Side-chain changes in a minibinder designed against a Pseudomonas plasmid stabilization protein

The target is a plasmid stabilization system family protein from Pseudomonas.

Target sequence: MPQIELSEKADSDLEAIHEHYAGLMGHQRADEVVSTILESIEQLATFTGMGRPSQAPDVRELVLTRYPFLVSYVVRSQVVFIVRVLHERNERLNTPKIPDQFS

Starting binder sequence: MEELIELARELAKLMLEAKLEGKKTGDEKEGRRRIRRLIQDGWREAKERGLNSALLFALAFRFEHALKEAKDEKDYEKRVEAHIEEFEAAN

Modelled complex:
Amino acid sequence: MPQIELSEKADSDLEAIHEHYAGLMGHQRADEVVSTILESIEQLATFTGMGRPSQAPDVRELVLTRYPFLVSYVVRSQVVFIVRVLHERNERLNTPKIPDQFS
Amino acid sequence: MEELIELARELAKLMLEAKLEGKKTGDEKEGRRRIRRLIQDGWREAKERGLNSALLFALAFRFEHALKEAKDEKDYEKRVEAHIEEFEAAN
Repeated sequence: MPQIELSEKADSDLEAIHEHYAGLMGHQRADEVVSTILESIEQLATFTGMGRPSQAPDVRELVLTRYPFLVSYVVRSQVVFIVRVLHERNERLNTPKIPDQFS
Repeated sequence: MEELIELARELAKLMLEAKLEGKKTGDEKEGRRRIRRLIQDGWREAKERGLNSALLFALAFRFEHALKEAKDEKDYEKRVEAHIEEFEAAN
């Protein structure tokens, strides 16, 4: 059964998520968010194919439904390596704007 | 719950020791790396013992925050105990 390894960036992502929710909603809510993410990550040891293929080769994405996070990971023979834990796309990437051609 | 809290207290103590060692040697970056390793080791130990490993990991982030804010070792210990008390009341 493969081991789960967190990259330094993924570890930092989780810490930042915890700090963000702690400031907004208190420590109990921050704990719930982070523990839910970690429980989903832990399932990857059993179900390495749960995520979907990403645009990057060999990188898979686990899309969480309860909280708006995406876990990117790489599967190796004995390791599931967690690359990033990111907030769902809408806020991080440029959303195409409809051109103002009607005004 | 009692076993999880005992592990959390041990982890909080080890994290402080790692920070102090990093300050003593002038290598705070290595101190932070050691803290990350300690947290992941605690996470794995909790899983091996059938404890709630995800909650232990979340508690460890509270302890990291306490490390940043504490004025001294006694203040850190006070903050850690306050976090544990709040955690127990919520769970």

All structures and outcomes described here are computed predictions, and none has been verified by measurement.

The starting binder serves as the initial template, the design on which a variant is built and against which it is judged. In W43Y+R62H, the replaced W43 of binder helix 2 lies against target I4, L6, L38 and E42 and hydrogen bonds to E42, while R62 of helix 3 rests on target H27 and forms a salt bridge with D31. When introduced together, the changes are predicted to impair binding severely. No reliable complex emerges. Both side chains become smaller and may no longer reach their partners, but their effects cannot be separated.

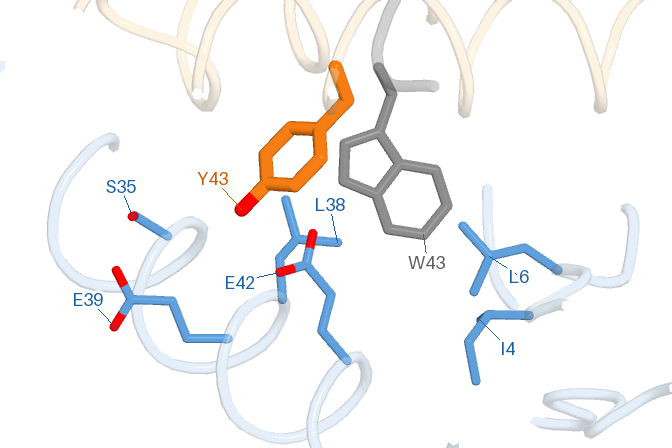
W43Y beside target I4, L6, L38 and E42, with the old side chain in gray, the new one in orange and target residues in blue. Dashes in these pictures mark polar contacts in a single prediction; the text goes by what most predictions agree on, which may be fewer bonds.

R62K+K68G alters two salt-bridging residues of binder helix 3, R62 paired with target D31 and K68 with target E15. The predicted consequence for complex formation is a large loss, and the binder cannot be placed with confidence. Lysine keeps the charge but lacks arginine's flat guanidinium group, while glycine removes a charge and tends to destabilize helices. Either could be responsible.

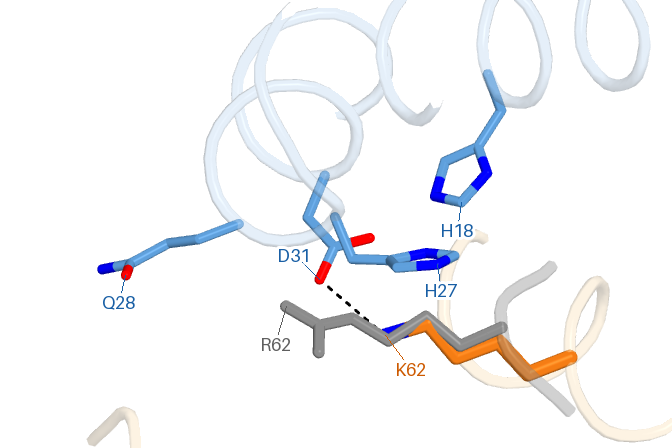
R62K with target H18, H27, Q28 and D31.

R36P+A58M replaces R36 in binder helix 2, which touches target D11, and A58 in helix 3, which sits against target D31. Introducing the pair sharply lowers the predicted affinity and leaves no dependable binding geometry. Proline probably disrupts the helix, and methionine may be too large for the space that alanine occupies.

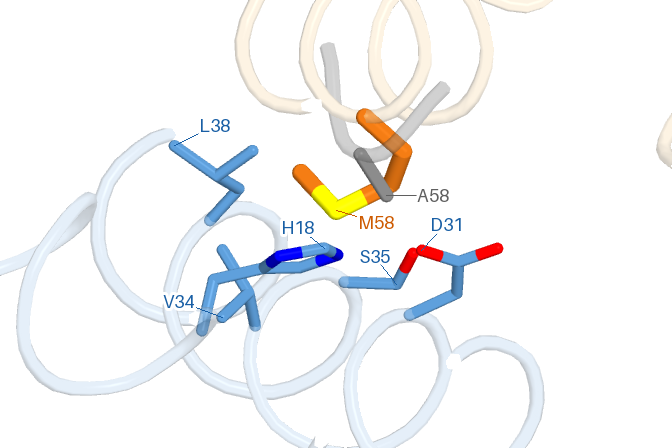
A58M among target H18, D31, V34, S35 and L38.

S53N changes a serine at the beginning of binder helix 3 that hydrogen bonds to target E42. Against the template, this variant roughly ties on predicted affinity and is not kept. N53 preserves the bond, so one small polar residue apparently substitutes for another. Hydrogen bonds from binder Q40 to target D11 and from binder W43 to target E42 disappear without evident cost.

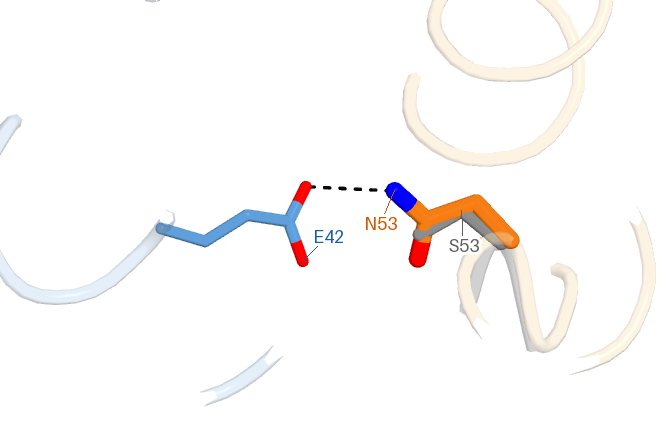
S53N next to target E42.

A58Q+E64I, both in binder helix 3, replaces the alanine against target D31 and a glutamate close to the like-charged target E15. Much weaker binding is computed, with no well-defined complex. Removing a charge repulsion would ordinarily help, which casts suspicion on the larger residue at 58, although an isoleucine facing a charged surface could also contribute.

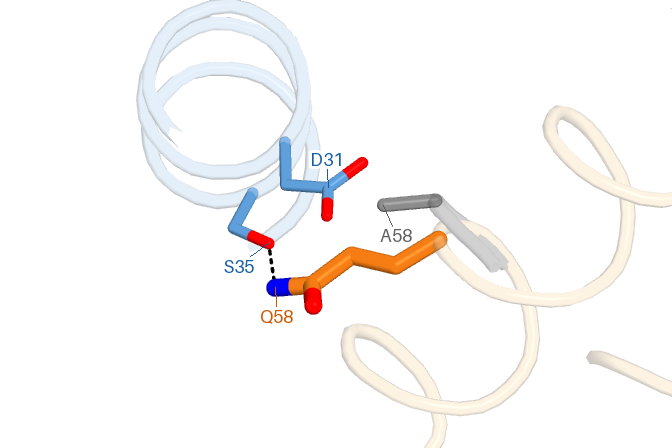
A58Q near target D31 and S35.

R44K shortens a residue of binder helix 2 that only grazes target Q3 and I4. When introduced into the template, it has essentially no predicted effect on binding and is not retained. K44 makes only a glancing contact with I4, suggesting that neither basic side chain contributes much here.

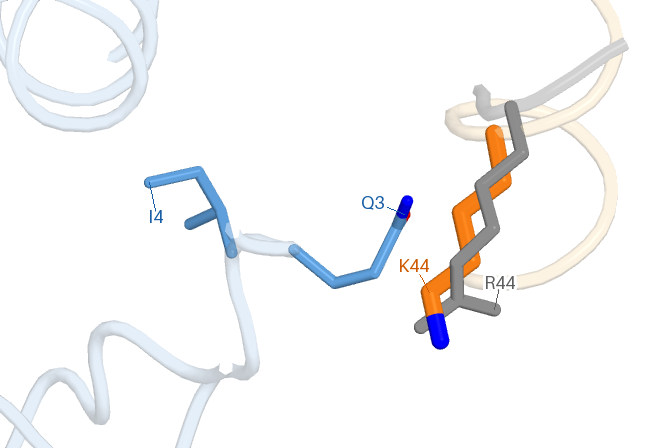
R44K beside target Q3 and I4.

R62L changes only the binder arginine that lies on target H27 and pairs with D31. The modelled result is a large loss of binding, and no trustworthy arrangement of the two chains is found. Leucine suits a helix but offers nothing to a carboxylate, so loss of the salt bridge is a likely cause.

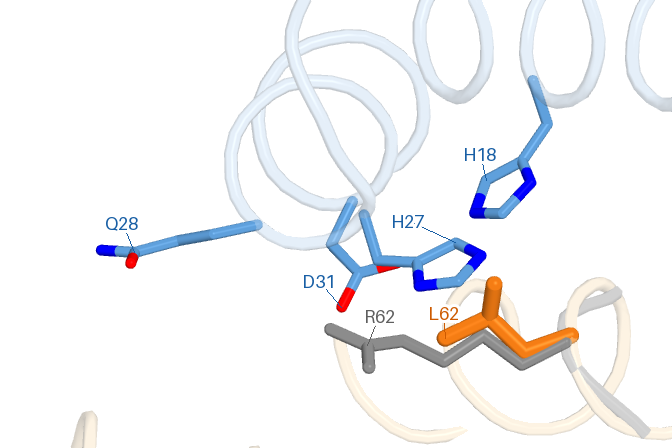
R62L overlaid on the template's pose, with target H18, H27, Q28 and D31.

A58Y puts an aromatic ring in place of the binder methyl group that meets target D31. This change greatly lowers the expected affinity, and the binding mode becomes uncertain. All three larger residues tried at 58 occur in much poorer variants, and tyrosine has this effect alone. Binder helix 3 probably approaches the target too closely here to admit added bulk.

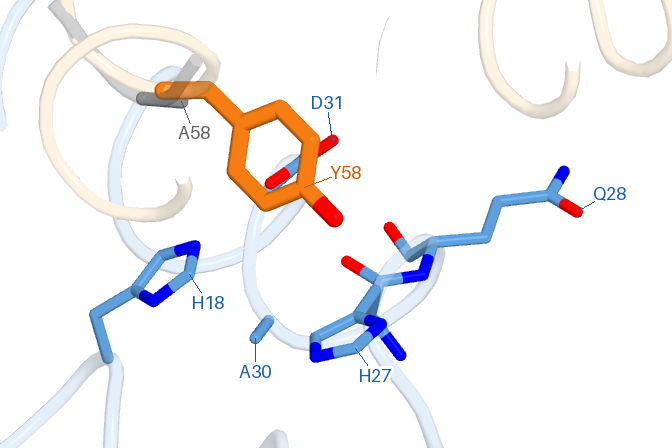
A58Y overlaid on the template's pose, with target H18, H27, Q28, A30 and D31.

F57Y adds a hydroxyl to a ring in binder helix 3 that nestles against target L6 and L38. The variant beats the template on predicted affinity. Y57 keeps both leucine contacts and gains a hydrogen bond to target D11, while binder Q40 gives up its own bond to D11 and its contact with L6. Tyrosine likely suits this boundary between a hydrophobic patch and an acidic residue because it can engage both. F57Y is carried forward in the template.

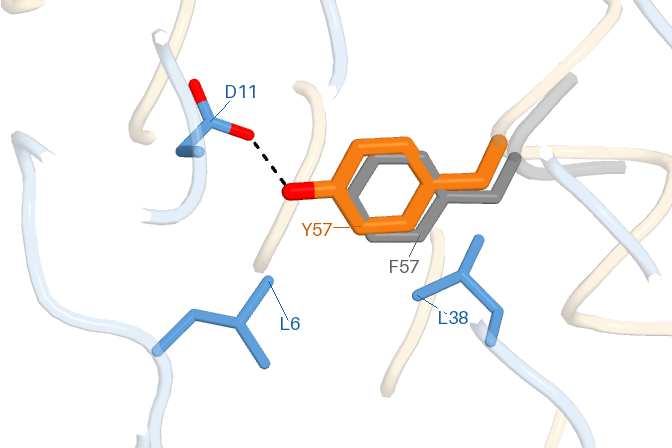
F57Y with target L6, D11 and L38.

R33H+R44H replaces two arginines of binder helix 2. R33 forms a salt bridge with target E8, whereas R44 has no consistent partner on the target. Tighter binding is computed for the pair. H33 hydrogen bonds to E8, and H44 lies against target Q3 and hydrogen bonds to the backbone of I4. Binder Q40 also regains contact with target L6 and bonds to its backbone. The shorter side chains may let helix 2 settle along the target strand, although neither change can be credited alone. Both join the template.

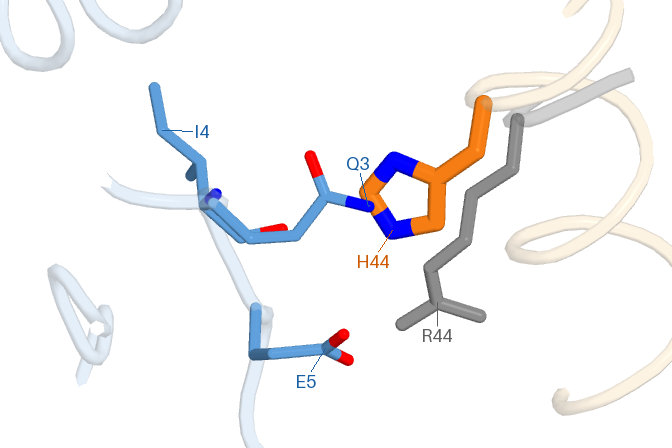
R44H alongside target Q3, I4 and E5.

R62N substitutes a short, neutral amide for the binder arginine that engages target H27 and D31. In this template, the change is predicted to impair binding greatly. N62 still touches H27 and hydrogen bonds to D31, and binder A58 gains contact with target V34, but the salt bridge is gone, as is the bond from binder H33 to target E8. A neutral hydrogen bond thus appears insufficient. Together with the histidine, lysine and leucine variants, this suggests a need for arginine's combination of charge, reach and shape.

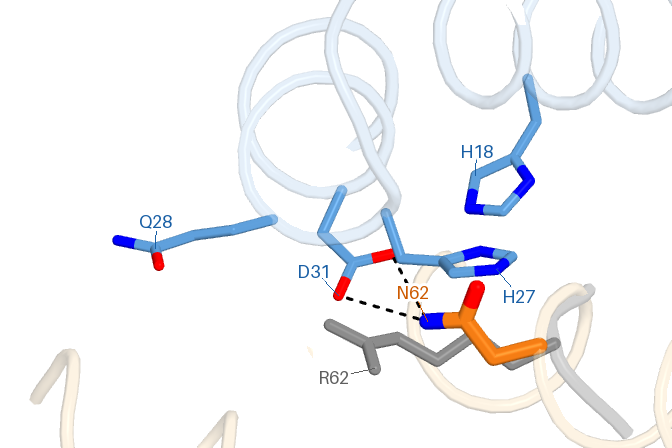
R62N facing target H18, H27, Q28 and D31.

R36K+S53A alters binder helices 2 and 3. In the current template, R36 contacts target D11 and S12, hydrogen bonds to S12 and forms salt bridges with D11 and E15, while S53 hydrogen bonds to target E42. The predicted consequence is a gain in binding. K36 keeps both salt bridges but releases S12, and A53 hardly reaches E42, which now bonds to the backbone of binder A54. Binder L55 meets target S35, and binder H44 adds a hydrogen bond to target Q3. The beginning of helix 3 may sit more snugly, though each change's share is unknown. Both are carried forward.

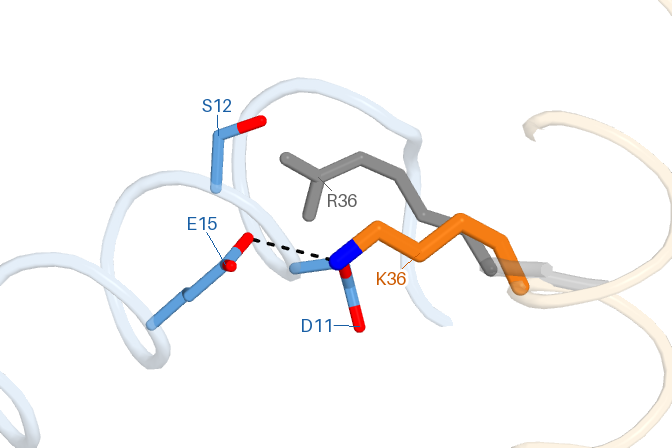
R36K with target D11, S12 and E15.

H44T removes the binder histidine that rests on target Q3 and hydrogen bonds to both Q3 and the backbone of I4. Introducing threonine leaves the predicted affinity about the same, and the template keeps H44. T44 only brushes Q3, so the histidine's bonds seem to add little net benefit. The contacts alone would not suggest this result.

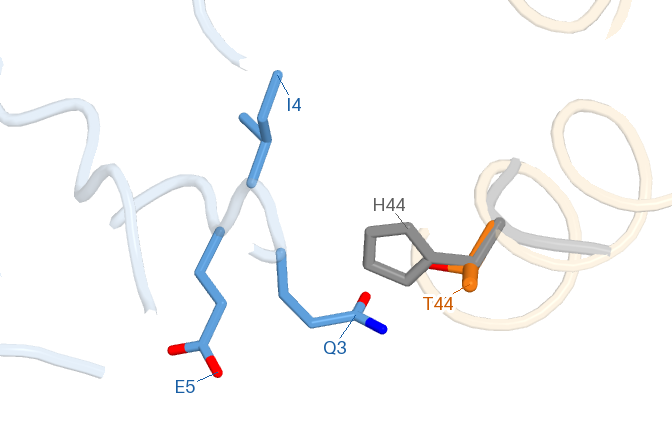
H44T beside target Q3, I4 and E5.

A54E+H83D places two acidic residues in the binder. A54 in helix 3 touches target S35 and L38 and bonds to E42 through its backbone, and H83 in helix 4 leans on target H27. Against the template, the variant loses on predicted affinity. E54 touches more of the target but brings its charge close to E39 and E42, D83 nearly loses H27, and binder L55 parts from target S35. New packing of binder H33 on target E8 and binder Y57 on target D11 does not compensate. Charge repulsion is a plausible cause, though the change at 83 may also matter.

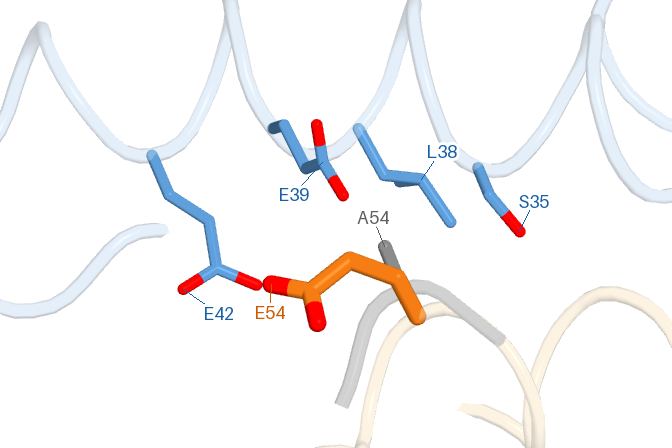
A54E among target S35, L38, E39 and E42.

A54I enlarges the same binder alanine, next to target S35, L38 and E42, without adding charge. Weaker binding is computed. I54 contacts these residues and target E39 but lacks the backbone hydrogen bond. Nearby, binder W43, K47 and L55 lose their packing against target L38, E42 and S35, respectively. Farther away, binder H33 and E64 gain packing against target E8 and E15, and binder H65 bonds to target H18. The branched side chain may wedge this end of the interface apart and tilt the binder.

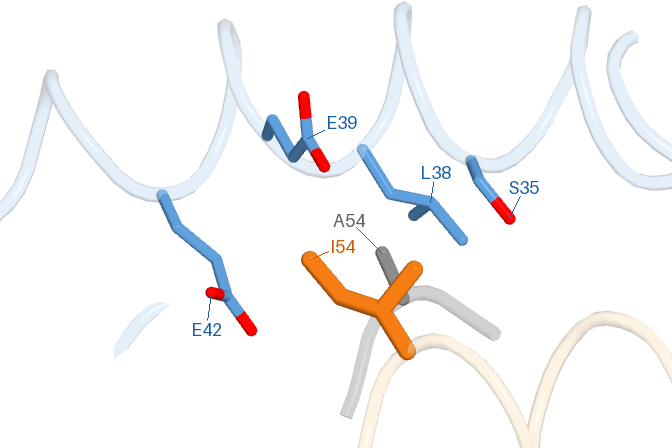
A54I with target S35, L38, E39 and E42.

A54P exchanges that alanine, with its contacts to target S35 and L38 and its backbone bond to E42, for a cyclic residue. In this binder, the change has no appreciable predicted effect on binding and is not adopted. P54 touches the same target residues as I54 and also lacks the hydrogen bond, but the neighboring contacts survive. Proline is compact and often tolerated in the first turn of a helix. Preserving the surrounding packing therefore seems more important than keeping the bond.

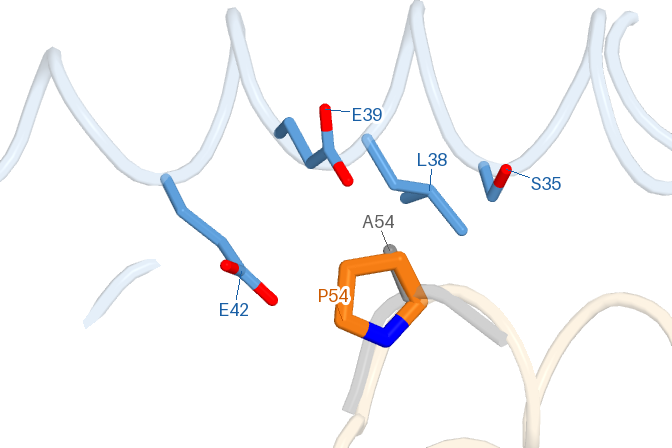
A54P near target S35, L38, E39 and E42.

H44Q puts an amide in place of the binder histidine bonded to target Q3 and the I4 backbone. The variant is about level with the template on predicted affinity, so H44 stays. Q44 keeps only the bond to I4, while binder Q40 loses its packing on target L6 and binder A54 its bond to target E42. As with lysine and threonine, the result suggests that position 44 is permissive.

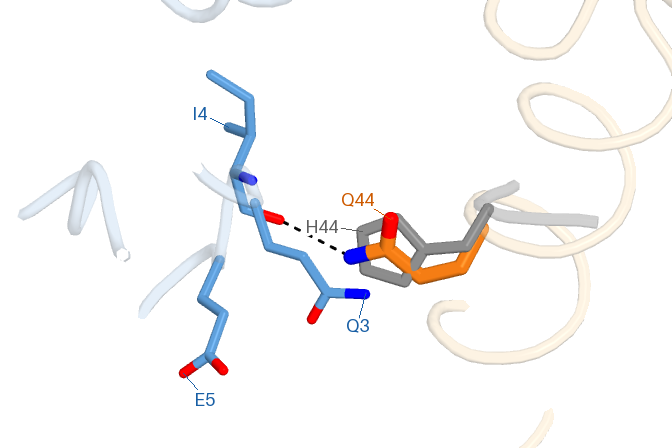
H44Q alongside target Q3, I4 and E5.

The best design overall carries R33H+R36K+R44H+S53A+F57Y. It is predicted to bind far better than the starting binder, through a confidently modelled interface.

Its sequence is: MEELIELARELAKLMLEAKLEGKKTGDEKEGRHRIKRLIQDGWHEAKERGLNAALLYALAFRFEHALKEAKDEKDYEKRVEAHIEEFEAAN

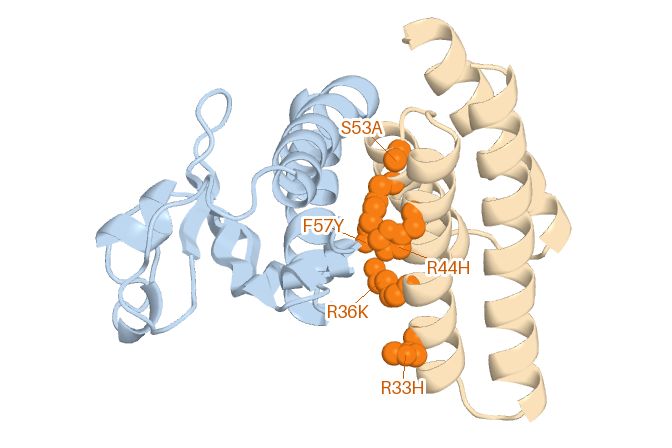
The whole final complex, with the target in pale blue, the binder in pale orange and the side chains that differ from the start as orange spheres.

The predictions favor a binder that covers this target's hydrophobic residues with aromatic rings and meets the surrounding carboxylates with basic or hydrogen-bonding groups. Binder W43 covers target I4, L6, L38 and I41, and binder F61 lies on target L14, E15, H18 and V34, although W43 is never changed alone and F61 is untested. At binder position 57, tyrosine is preferred to phenylalanine, probably because it reaches target D11 while keeping the leucine contacts. The clearest predicted requirements in the binder are arginine at 62, against target H27 and D31, and a residue as small as alanine at 58.

Around this core, the favored design uses K36 and K68 to pair with the acidic patch at target D11 and E15, H33 to bond to target E8 and Q40 to bond to the backbone of target L6, with alanine at 53. None of these is tested in isolation. Binder position 54 is best kept compact, as alanine or proline, whereas 44 accepts several polar side chains. The predictions argue against replacing R62 or adding bulk at 54 or 58 and, less directly, against acidic residues facing target E39 and E42 or helix-breaking residues at binder positions 36 and 68.